A phenylalanine on one of the target's strands is the landmark of this site, with several of the binder's aliphatic side chains gathered around its ring. The target is a Kelch domain-containing protein from Amphimedon queenslandica, and the binder is a 67-residue minibinder. All structures and outcomes here are computed, with no binding measurements behind them.

Target: MAGKAEYEPVKRSNHSTVRVGDYLYMWGGLQPGLPEVHNNDKKKALSSLMEVYHLPTGRWEQKPTTGNPPLGIWGYASAAIGNEIFYFGGVCNHDSCYHNSLYSFNVDTFTWRELSPTTPHHGPMMKGYCGMVAFQLNGEDYLAVIGGHGPSSNNAPTQPNAQYDSGRYGTWP

Starting design: GISVEAIEIDGAVYLDVIDDDNIRIYFKAELEDGEYKAVAVAAYPADDDSGVEVEAPGLEVILFKRQ

A model of the two together, with the target as the first chain:
Amino acid sequence: MAGKAEYEPVKRSNHSTVRVGDYLYMWGGLQPGLPEVHNNDKKKALSSLMEVYHLPTGRWEQKPTTGNPPLGIWGYASAAIGNEIFYFGGVCNHDSCYHNSLYSFNVDTFTWRELSPTTPHHGPMMKGYCGMVAFQLNGEDYLAVIGGHGPSSNNAPTQPNAQYDSGRYGTWP
Amino acid sequence: GISVEAIEIDGAVYLDVIDDDNIRIYFKAELEDGEYKAVAVAAYPADDDSGVEVEAPGLEVILFKRQ
């Protein structure tokens, strides 16, 4: 009987790879076959797959997920807390389609959960190409989204207490 | 790697984030109605000793607290 073929994910860019335990989790990214739309069934089929790398064996596995994944499929920020990976913002692969959504992905159940939907007229500024860090303060979990690029005109979505003119200072790391 | 130091003073959170390129971010976030609102102050190179604060770099910080 012939040996089984090793799976390898297609090459992609503008994604993140996050470690939880003995695994690396690679989601989304700009890749061949990604539709140039806000959303459709083909895009959802791609975004509902998680590429999982088992560090001890060096093996990839493509695993299906449940729930609704983020529409910001590349250029998003991510960070892990415990058994959850958080995903913020990103772009949907359609021109000028930035997001400010926050999602979690549970690595034990392989389930997406929308924590905050994209809100183009309130909430945090919509961002792509941003970073995110997780930290604890007084025993409570926090996420900080840092930098990034979004609507840079005077028509940027209104955020309560917004303090920046992002166009003035560029994309400092 | 990124290092993060955080402190809360009088309901405001101050965050000092330093990445591998020695970029330092100082910001202040205040809690209003169960949601932090960023009132960020500045971000600049960590080793800037010019005595002049670098103009705000346009770096934005959004803070989420787990509820």
């Amino acid at each position: 009987m012939a040996g089984k073929a090793e799976y390898e994910p297609v090459k992609r860019s503008n994604h993140s790879t996050v470690r939880v335990g003995d695994y690396l989790y690679m989601w989304g990214g700009l890749q061949p076959g990604l539709p140039e739309v806000h959303n459709n069934d083909k895009k959802k089929a791609l975004s509902s797959l998680m590429e999982v790398y088992h560090l001890p064996t060096g093996r990839w596995e493509q695993k299906p997920t449940t729930g609704n994944p983020p529409l910001g499929i590349w250029g998003y920020a991510s960070a892990a807390i415990g058994n959850e990976i958080f995903y913020f913002g990103g772009v949907c692969n359609h021109d000028s389609c930035y997001h400010n959504s926050l999602y979690s992905f549970n690595v034990d159940t392989f389930t997406w959960r929308e924590l905050s939907p994209t809100t183009p007229h309130h909430g945090p500024m919509m961002k792509g190409y941003c970073g995110m860090v997780a930290f604890q303060l007084n025993g409570e979990d926090y996420l900080a989204v840092i930098g990034g690029h979004g609507p840079s005109s005077n028509n940027a979505p209104t955020q309560p207490n917004a303090q920046y003119d992002s166009g003035r200072y560029g994309t400092w790391p | 790697g990124i290092s993060v130091e955080a402190i809360e003073i009088d309901g405001a959170v101050y965050l000092d984030v330093i990445d591998d390129d020695n970029i330092r971010i100082y910001f202040k976030a205040e809690l209003e109605d169960g949601e932090y609102k960023a009132v960020a102050v500045a971000a600049y190179p960590a080793d800037d000793d010019s005595g002049v604060e670098v103009e705000a770099p346009g770096l934005e910080v959004i803070l989420f607290k787990r509820q």

That phenylalanine is target F135, contacted at the start by binder V4, A6, L15 and L63. Alongside it, the binder's last strand and the loop leading into it pair with the target's backbone: binder E60, I62, F64 and R66 hydrogen bond to target G147, V145, L143 and D141, respectively. Each step edits the best design so far and is judged against it, and edited positions are always the binder's.

Step 1 is V to I at position 61, and its predicted effect on binding is neutral. The valine, in the last strand, only grazes target A144, V145 and Y164. Isoleucine rests against target I146 and makes a backbone hydrogen bond to R168, but the added contacts bring no clear benefit, so valine stays.

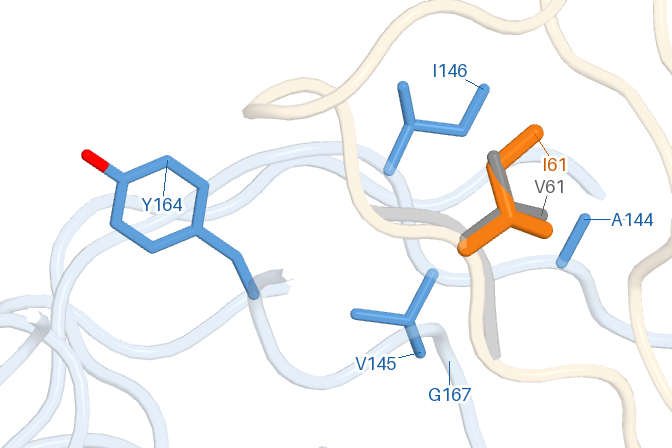
V to I at position 61, with the old side chain gray, the new one orange, and target residues including A144, V145 and I146 blue. In every panel, a dashed line is a polar contact in that particular model; the text goes by what most predictions agree on, which may be fewer bonds.

Step 2 combines V to I at position 17 with L to V at position 63, and the modelled binder is probably no stronger or weaker. Position 17 remains at the fringe of target I146. The shorter side chain at 63 only brushes target F135 and Y142, where leucine sits snugly. The pair is tolerated but not kept.

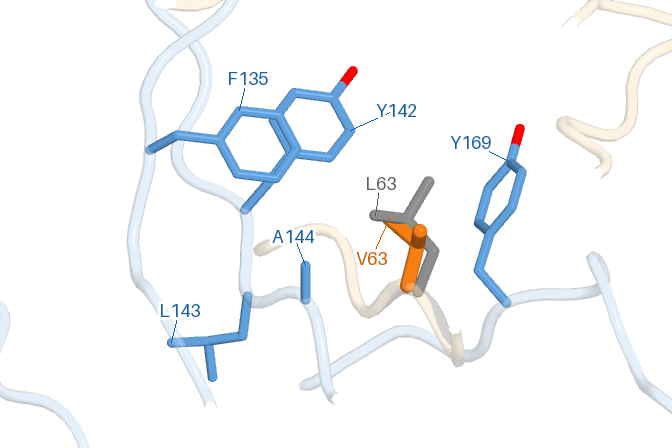
L to V at position 63, near target F135, Y142 and A144.

With step 3, I to M at position 2 and E to A at position 60, the binder is expected to bind about as tightly. Methionine extends the contact with target V133 to G131 and M132. Alanine gives up the salt bridge to target K127 and the packing against M125 and Y164, but touches S166 and retains the backbone bond to G147. The salt bridge may be dispensable, or the new contacts may offset its loss. Neither edit goes forward.

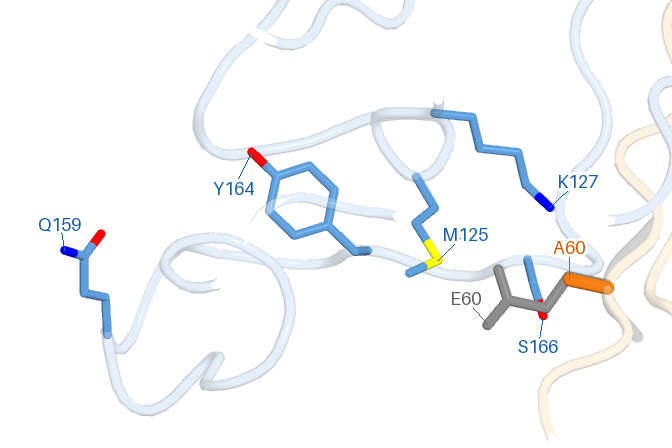
E to A at position 60, with target M125, K127, Y164 and S166.

After step 4, G to W at position 58, the binder is predicted to hold the target about as firmly. Neither residue makes lasting contact with the target from this loop, so the large ring apparently finds nothing to bury itself against. Glycine stays.

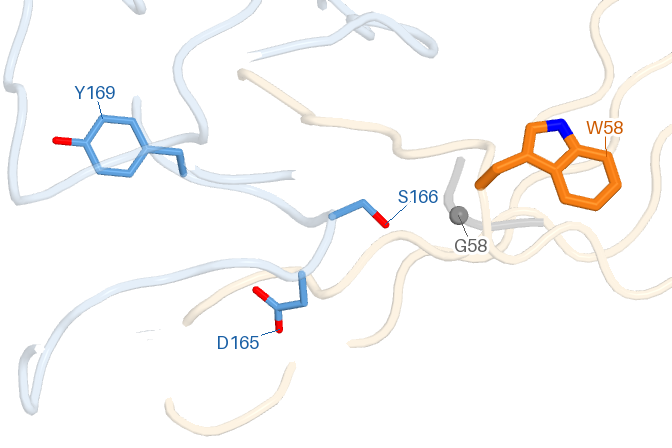
G to W at position 58, with target D165, S166 and Y169.

In the model, step 5, D to E at position 20 with K to L at position 65, appears to leave the binder better at binding. Loop position 20 has no stable target contact either way. Leucine loses lysine's salt bridge to target E140 but still lies against E140 and Y142, and its backbone now bonds to target G170 and W172. Binder I2 also reaches target I146. The visible changes center on 65, though this step cannot divide the credit. Both edits are carried forward.

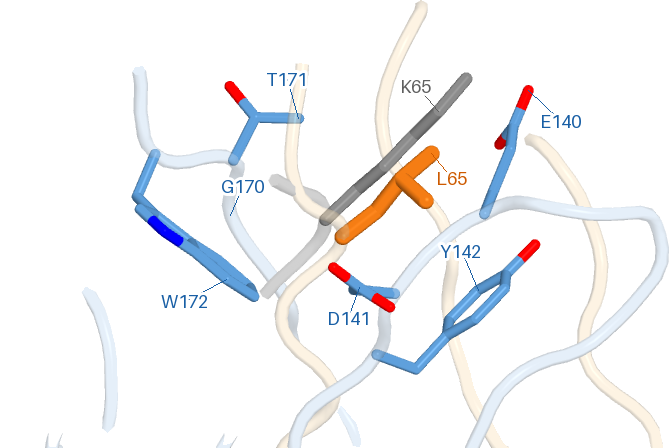
K to L at position 65, among target E140, Y142, G170 and W172.

Step 6 is G to P at position 58, and its computed effect on binding is unfavorable. Proline does not engage the target any more than glycine does, and binder I2 loses its contact with target I146. Any effect is presumably indirect, through the shape of the loop. The edit is dropped.

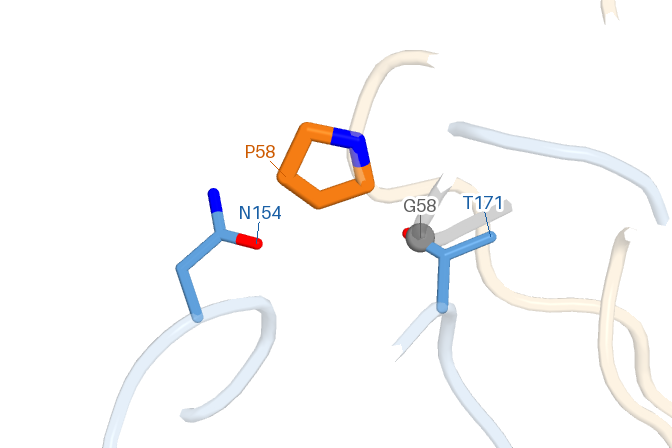
G to P at position 58, with target N154 and T171.

Step 7 pairs G to P at position 58 with L to M at position 59, giving a binder predicted to be stronger. Proline still has no steady partner, while methionine keeps leucine's contact with target I146 and adds G147. The binder resettles: its I2 reaches target G147 and its V4 reaches G131 and M132, while its F64 leaves target P124. Since proline alone is unfavorable, the flexible methionine may help accommodate the stiffer loop in this design. Both edits are kept.

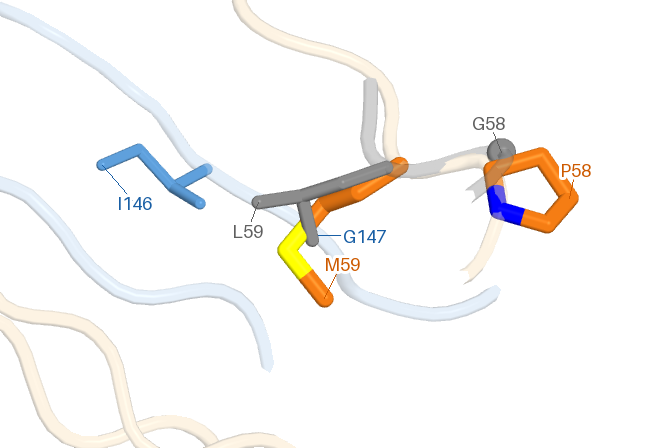
L to M at position 59 and G to P at position 58, with target I146 and G147.

With step 8, E to I at position 60 and L to P at position 63, the binder is expected to bind far less tightly. Position 60 loses its contacts, including the salt bridge to target K127 and the backbone bond to G147. The binder shifts, and residue 63 moves from target F135 and A144 to P124 and V145. Proline lacks an amide hydrogen and fits strands poorly, making it a plausible culprit, although the edits are not separated. Both are discarded.

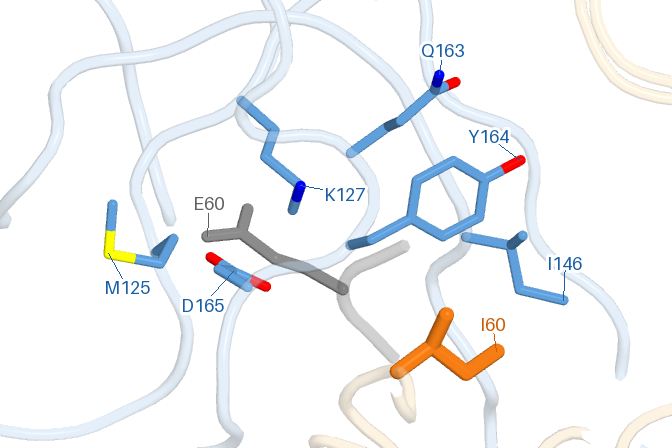
E to I at position 60, with target M125, K127 and Y164.

After step 9, L to K at position 65, the modelled binder holds the target much less firmly. Lysine touches target E140 and Y142 just as leucine does, so local contacts do not explain the drop. The whole binder moves, with its I2 and V4 leaving target G147, G131 and M132 for V133 and F135. Leucine stays.

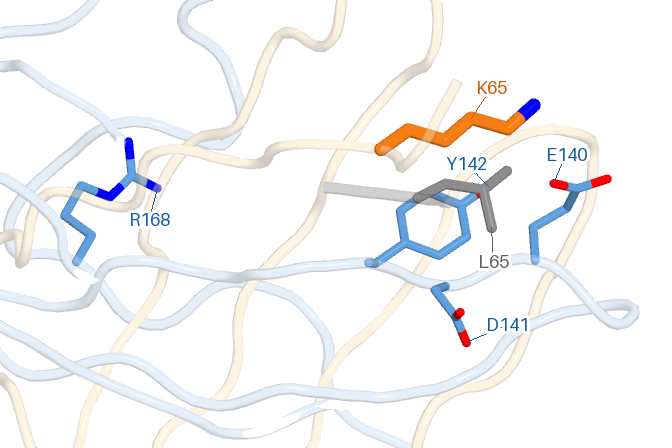
L to K at position 65, beside target E140, D141 and Y142.

Step 10, E to F at position 5, appears in the model to leave the binder far worse at binding. The glutamate, on the first strand, just skims target V133, and phenylalanine finds no stable contact. Again the binder shifts, its I2 and V4 losing target G147, G131 and M132 while its F27 meets target I146. The cost may lie in that rearrangement, and the edit is dropped.

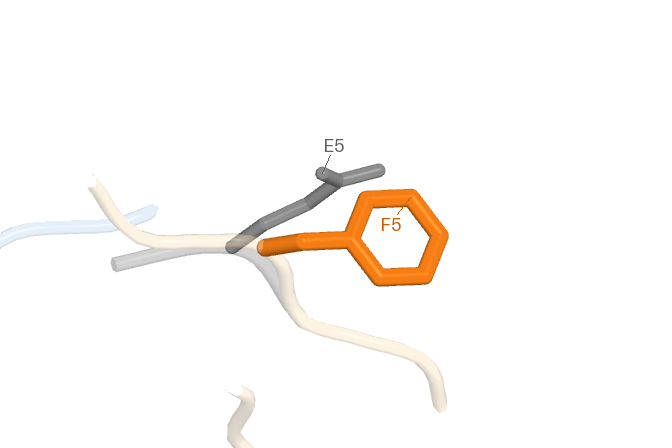
E to F at position 5, with the old binder laid onto the new pose and no target residue near enough to draw.

Step 11 makes A to P at position 29 and F to Y at position 64, with a strongly unfavorable predicted effect. Beforehand, binder A29 touches target F135, and binder F64 nestles among target F88, L102, L143, V145 and Y169. Afterward, the binder cannot be placed reliably at all. Proline could disrupt the third strand, or tyrosine's hydroxyl could be costly to bury in a nonpolar pocket. Neither is kept.

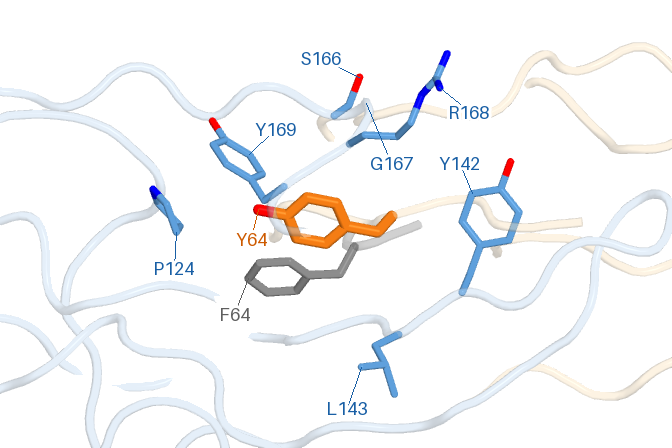
F to Y at position 64, overlaid on the earlier design's pose, with target P124, L143 and Y169.

Carrying step 12, A to V at position 29, the design is computed to be a stronger binder. Both residues contact target F135, but valine offers more nonpolar surface and suits a strand well, either of which may help. Binder L15 gains contact with target A144, while binder E60 and I62 stop packing against K127. Valine is carried forward.

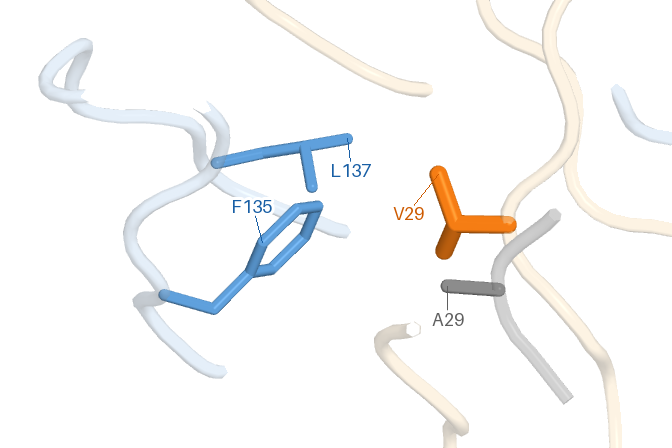
A to V at position 29, beside target F135 and L137.

With step 13, A to S at position 38, the binder is expected to bind less tightly. Either residue on this fourth strand only grazes target S166, so the contacts offer no explanation. Alanine stays.

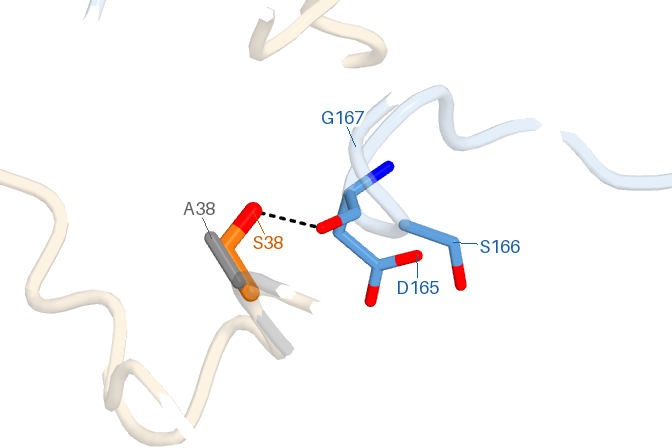
A to S at position 38, near target D165, S166 and G167.

After step 14, E to D at position 20 and L to K at position 65, the predicted grip on the target is about the same. In the best design so far, binder E20 now touches and hydrogen bonds to target H149, a contact the shorter aspartate loses. Lysine keeps target E140, Y142 and the backbone bond to G170, but loses T171 and the bond to W172. Undoing step 5 thus costs little in this background, and the design stays as it is.

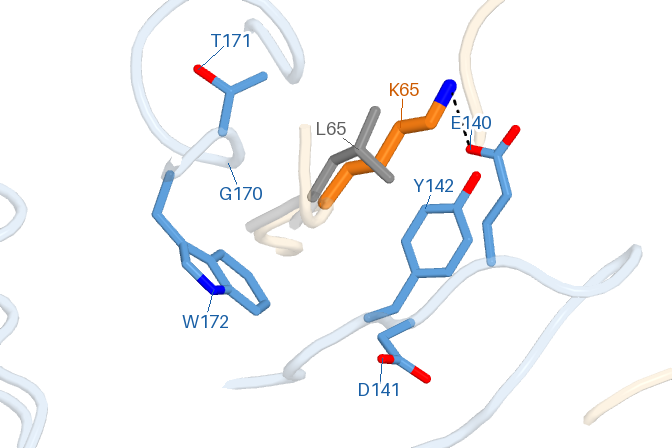
L to K at position 65, with target E140, Y142, T171 and W172.

In the model, step 15, M to L at position 59, leaves binding no better or worse. Leucine covers target I146 as methionine does and also touches G147, while binder E60 loses target M125. Proline at 58 evidently does not need a methionine neighbor in this design, although methionine is retained.

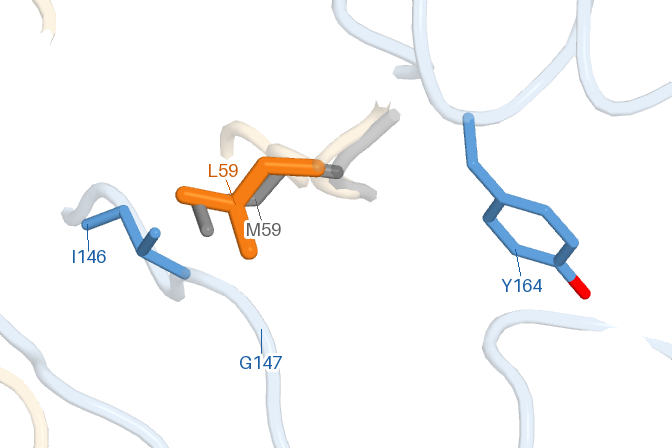
M to L at position 59, with target I146, G147 and Y164.

Step 16 is D to E at position 47 with L to K at position 65, and the computed effect is neutral. Loop position 47 has no lasting target contact in either form. Lysine forms a salt bridge with target E140 and touches D165, while the T171 contact and the backbone bonds to G170 and W172 disappear. It may be an even trade, and neither edit is adopted.

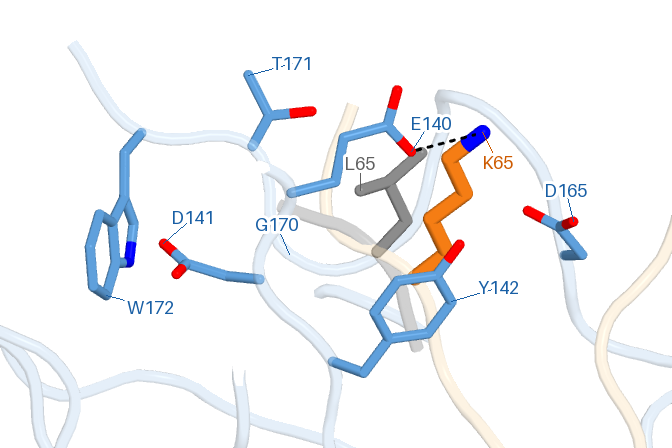
L to K at position 65, with target E140, Y142 and D165.

Carrying step 17, A to T at position 38 and R to W at position 66, the design is predicted to be a much weaker binder. Threonine loses alanine's faint contact with target S166. Tryptophan keeps the backbone bond to target D141 and lies against I81, F86 and L115, but forfeits arginine's salt bridges to E84 and D141. The binder shifts, pulling its I2 off target I146 and G147. The lost charge is a reasonable suspect, but serine at 38 is unfavorable by itself, so threonine may contribute too. Both edits are dropped.

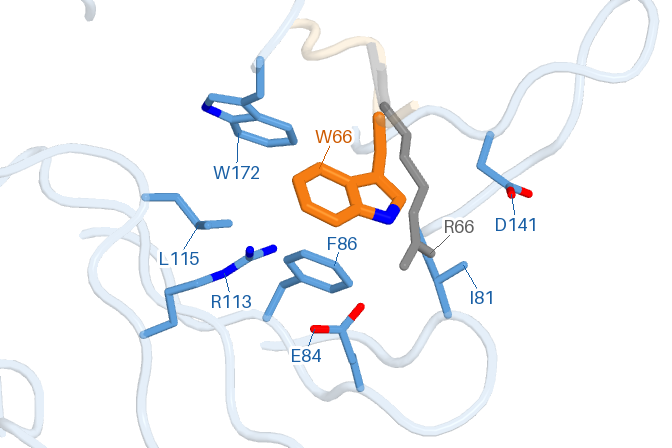
R to W at position 66, among target I81, E84, F86 and D141.

With step 18, L to K at position 65 alone, the binder is expected to bind about as tightly. Lysine loses target T171 but preserves the packing against E140 and Y142 and the backbone bonds to G170 and W172. The same edit is very costly in step 9, and the only sequence difference is V29, which may make the binding arrangement more tolerant. Leucine remains.

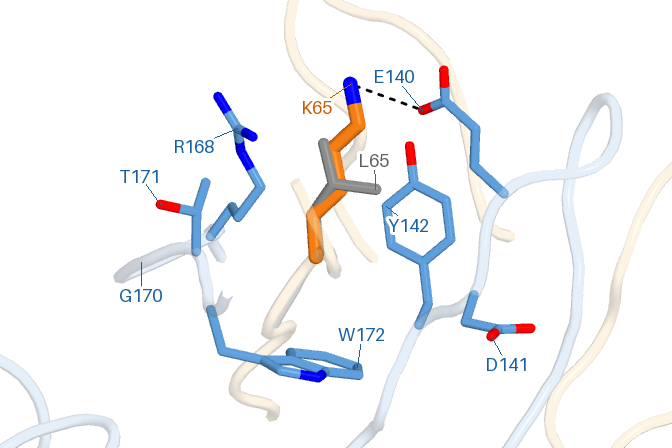
L to K at position 65, with target E140, Y142, G170 and W172.

After step 19, I to E at position 62 and L to W at position 63, the modelled binder holds the target far less firmly. Both positions keep their backbone bonds. Glutamate stays against target P124 and hydrogen bonds to the backbone of M125, but loses isoleucine's packing with V145 and R168. Tryptophan retains leucine's partners and adds target G167, yet binder A6 comes off target V133 and F135, and binder I2 off I146. A charge on a nonpolar patch, excess bulk near F135, or both could be responsible. Neither edit is kept.

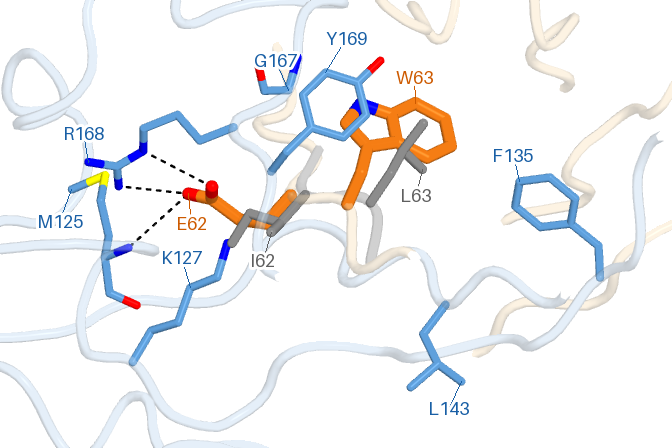
I to E at position 62 and L to W at position 63, with target M125, F135, R168 and Y169.

The best design overall is the one from step 12, predicted to bind far better than the start. It carries D to E at position 20, A to V at 29, G to P at 58, L to M at 59 and K to L at 65.

Final design: GISVEAIEIDGAVYLDVIDEDNIRIYFKVELEDGEYKAVAVAAYPADDDSGVEVEAPPMEVILFLRQ

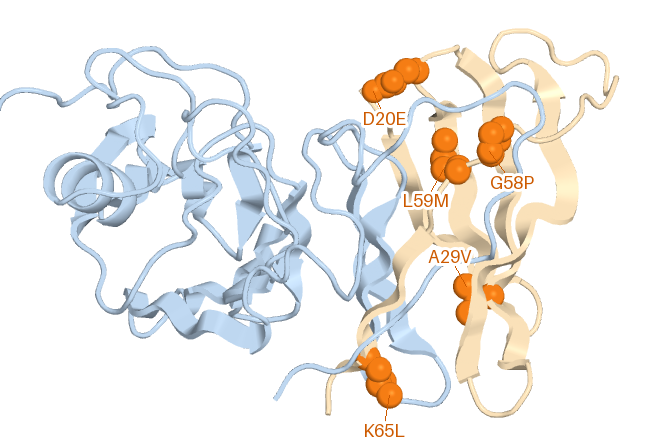
The final complex, with the target pale blue, the binder pale orange and the side chains that differ from the start as orange spheres.

What the predictions favor against this target is, first, an intact strand through binder positions 60 to 67. One edge pairs with the target's backbone from D141 to G147, and the other with its loop from G167 to W172. The favored side chains are aliphatic at 62, against target P124 and V145, and at 63, against F135 and A144. Phenylalanine at 64 sits by target F88 and L102, and arginine at 66 meets the acidic E84 and D141. The evidence for these choices comes from contacts and paired edits, so none is established individually.

The predictions also favor compact nonpolar side chains over the target's hydrophobic face. Binder A6, V13, L15 and V29 surround target F135, with valine at 29 the only edit that improves predicted binding on its own. Binder I2 and V4 cover target G131 to V133, I146 and G147, and several of the largest predicted losses coincide with their displacement. In the final background, position 59 accepts methionine or leucine, and 65 accepts leucine or lysine.

The changes to avoid, on these predictions, are phenylalanine at 5, serine at 38, and combinations that put proline in a strand, add charge and bulk at 62 and 63, or remove the positive charge at 66. Positions 58 and 65 need rechecking whenever the rest of the binder changes, because the same edit there fares differently in different backgrounds.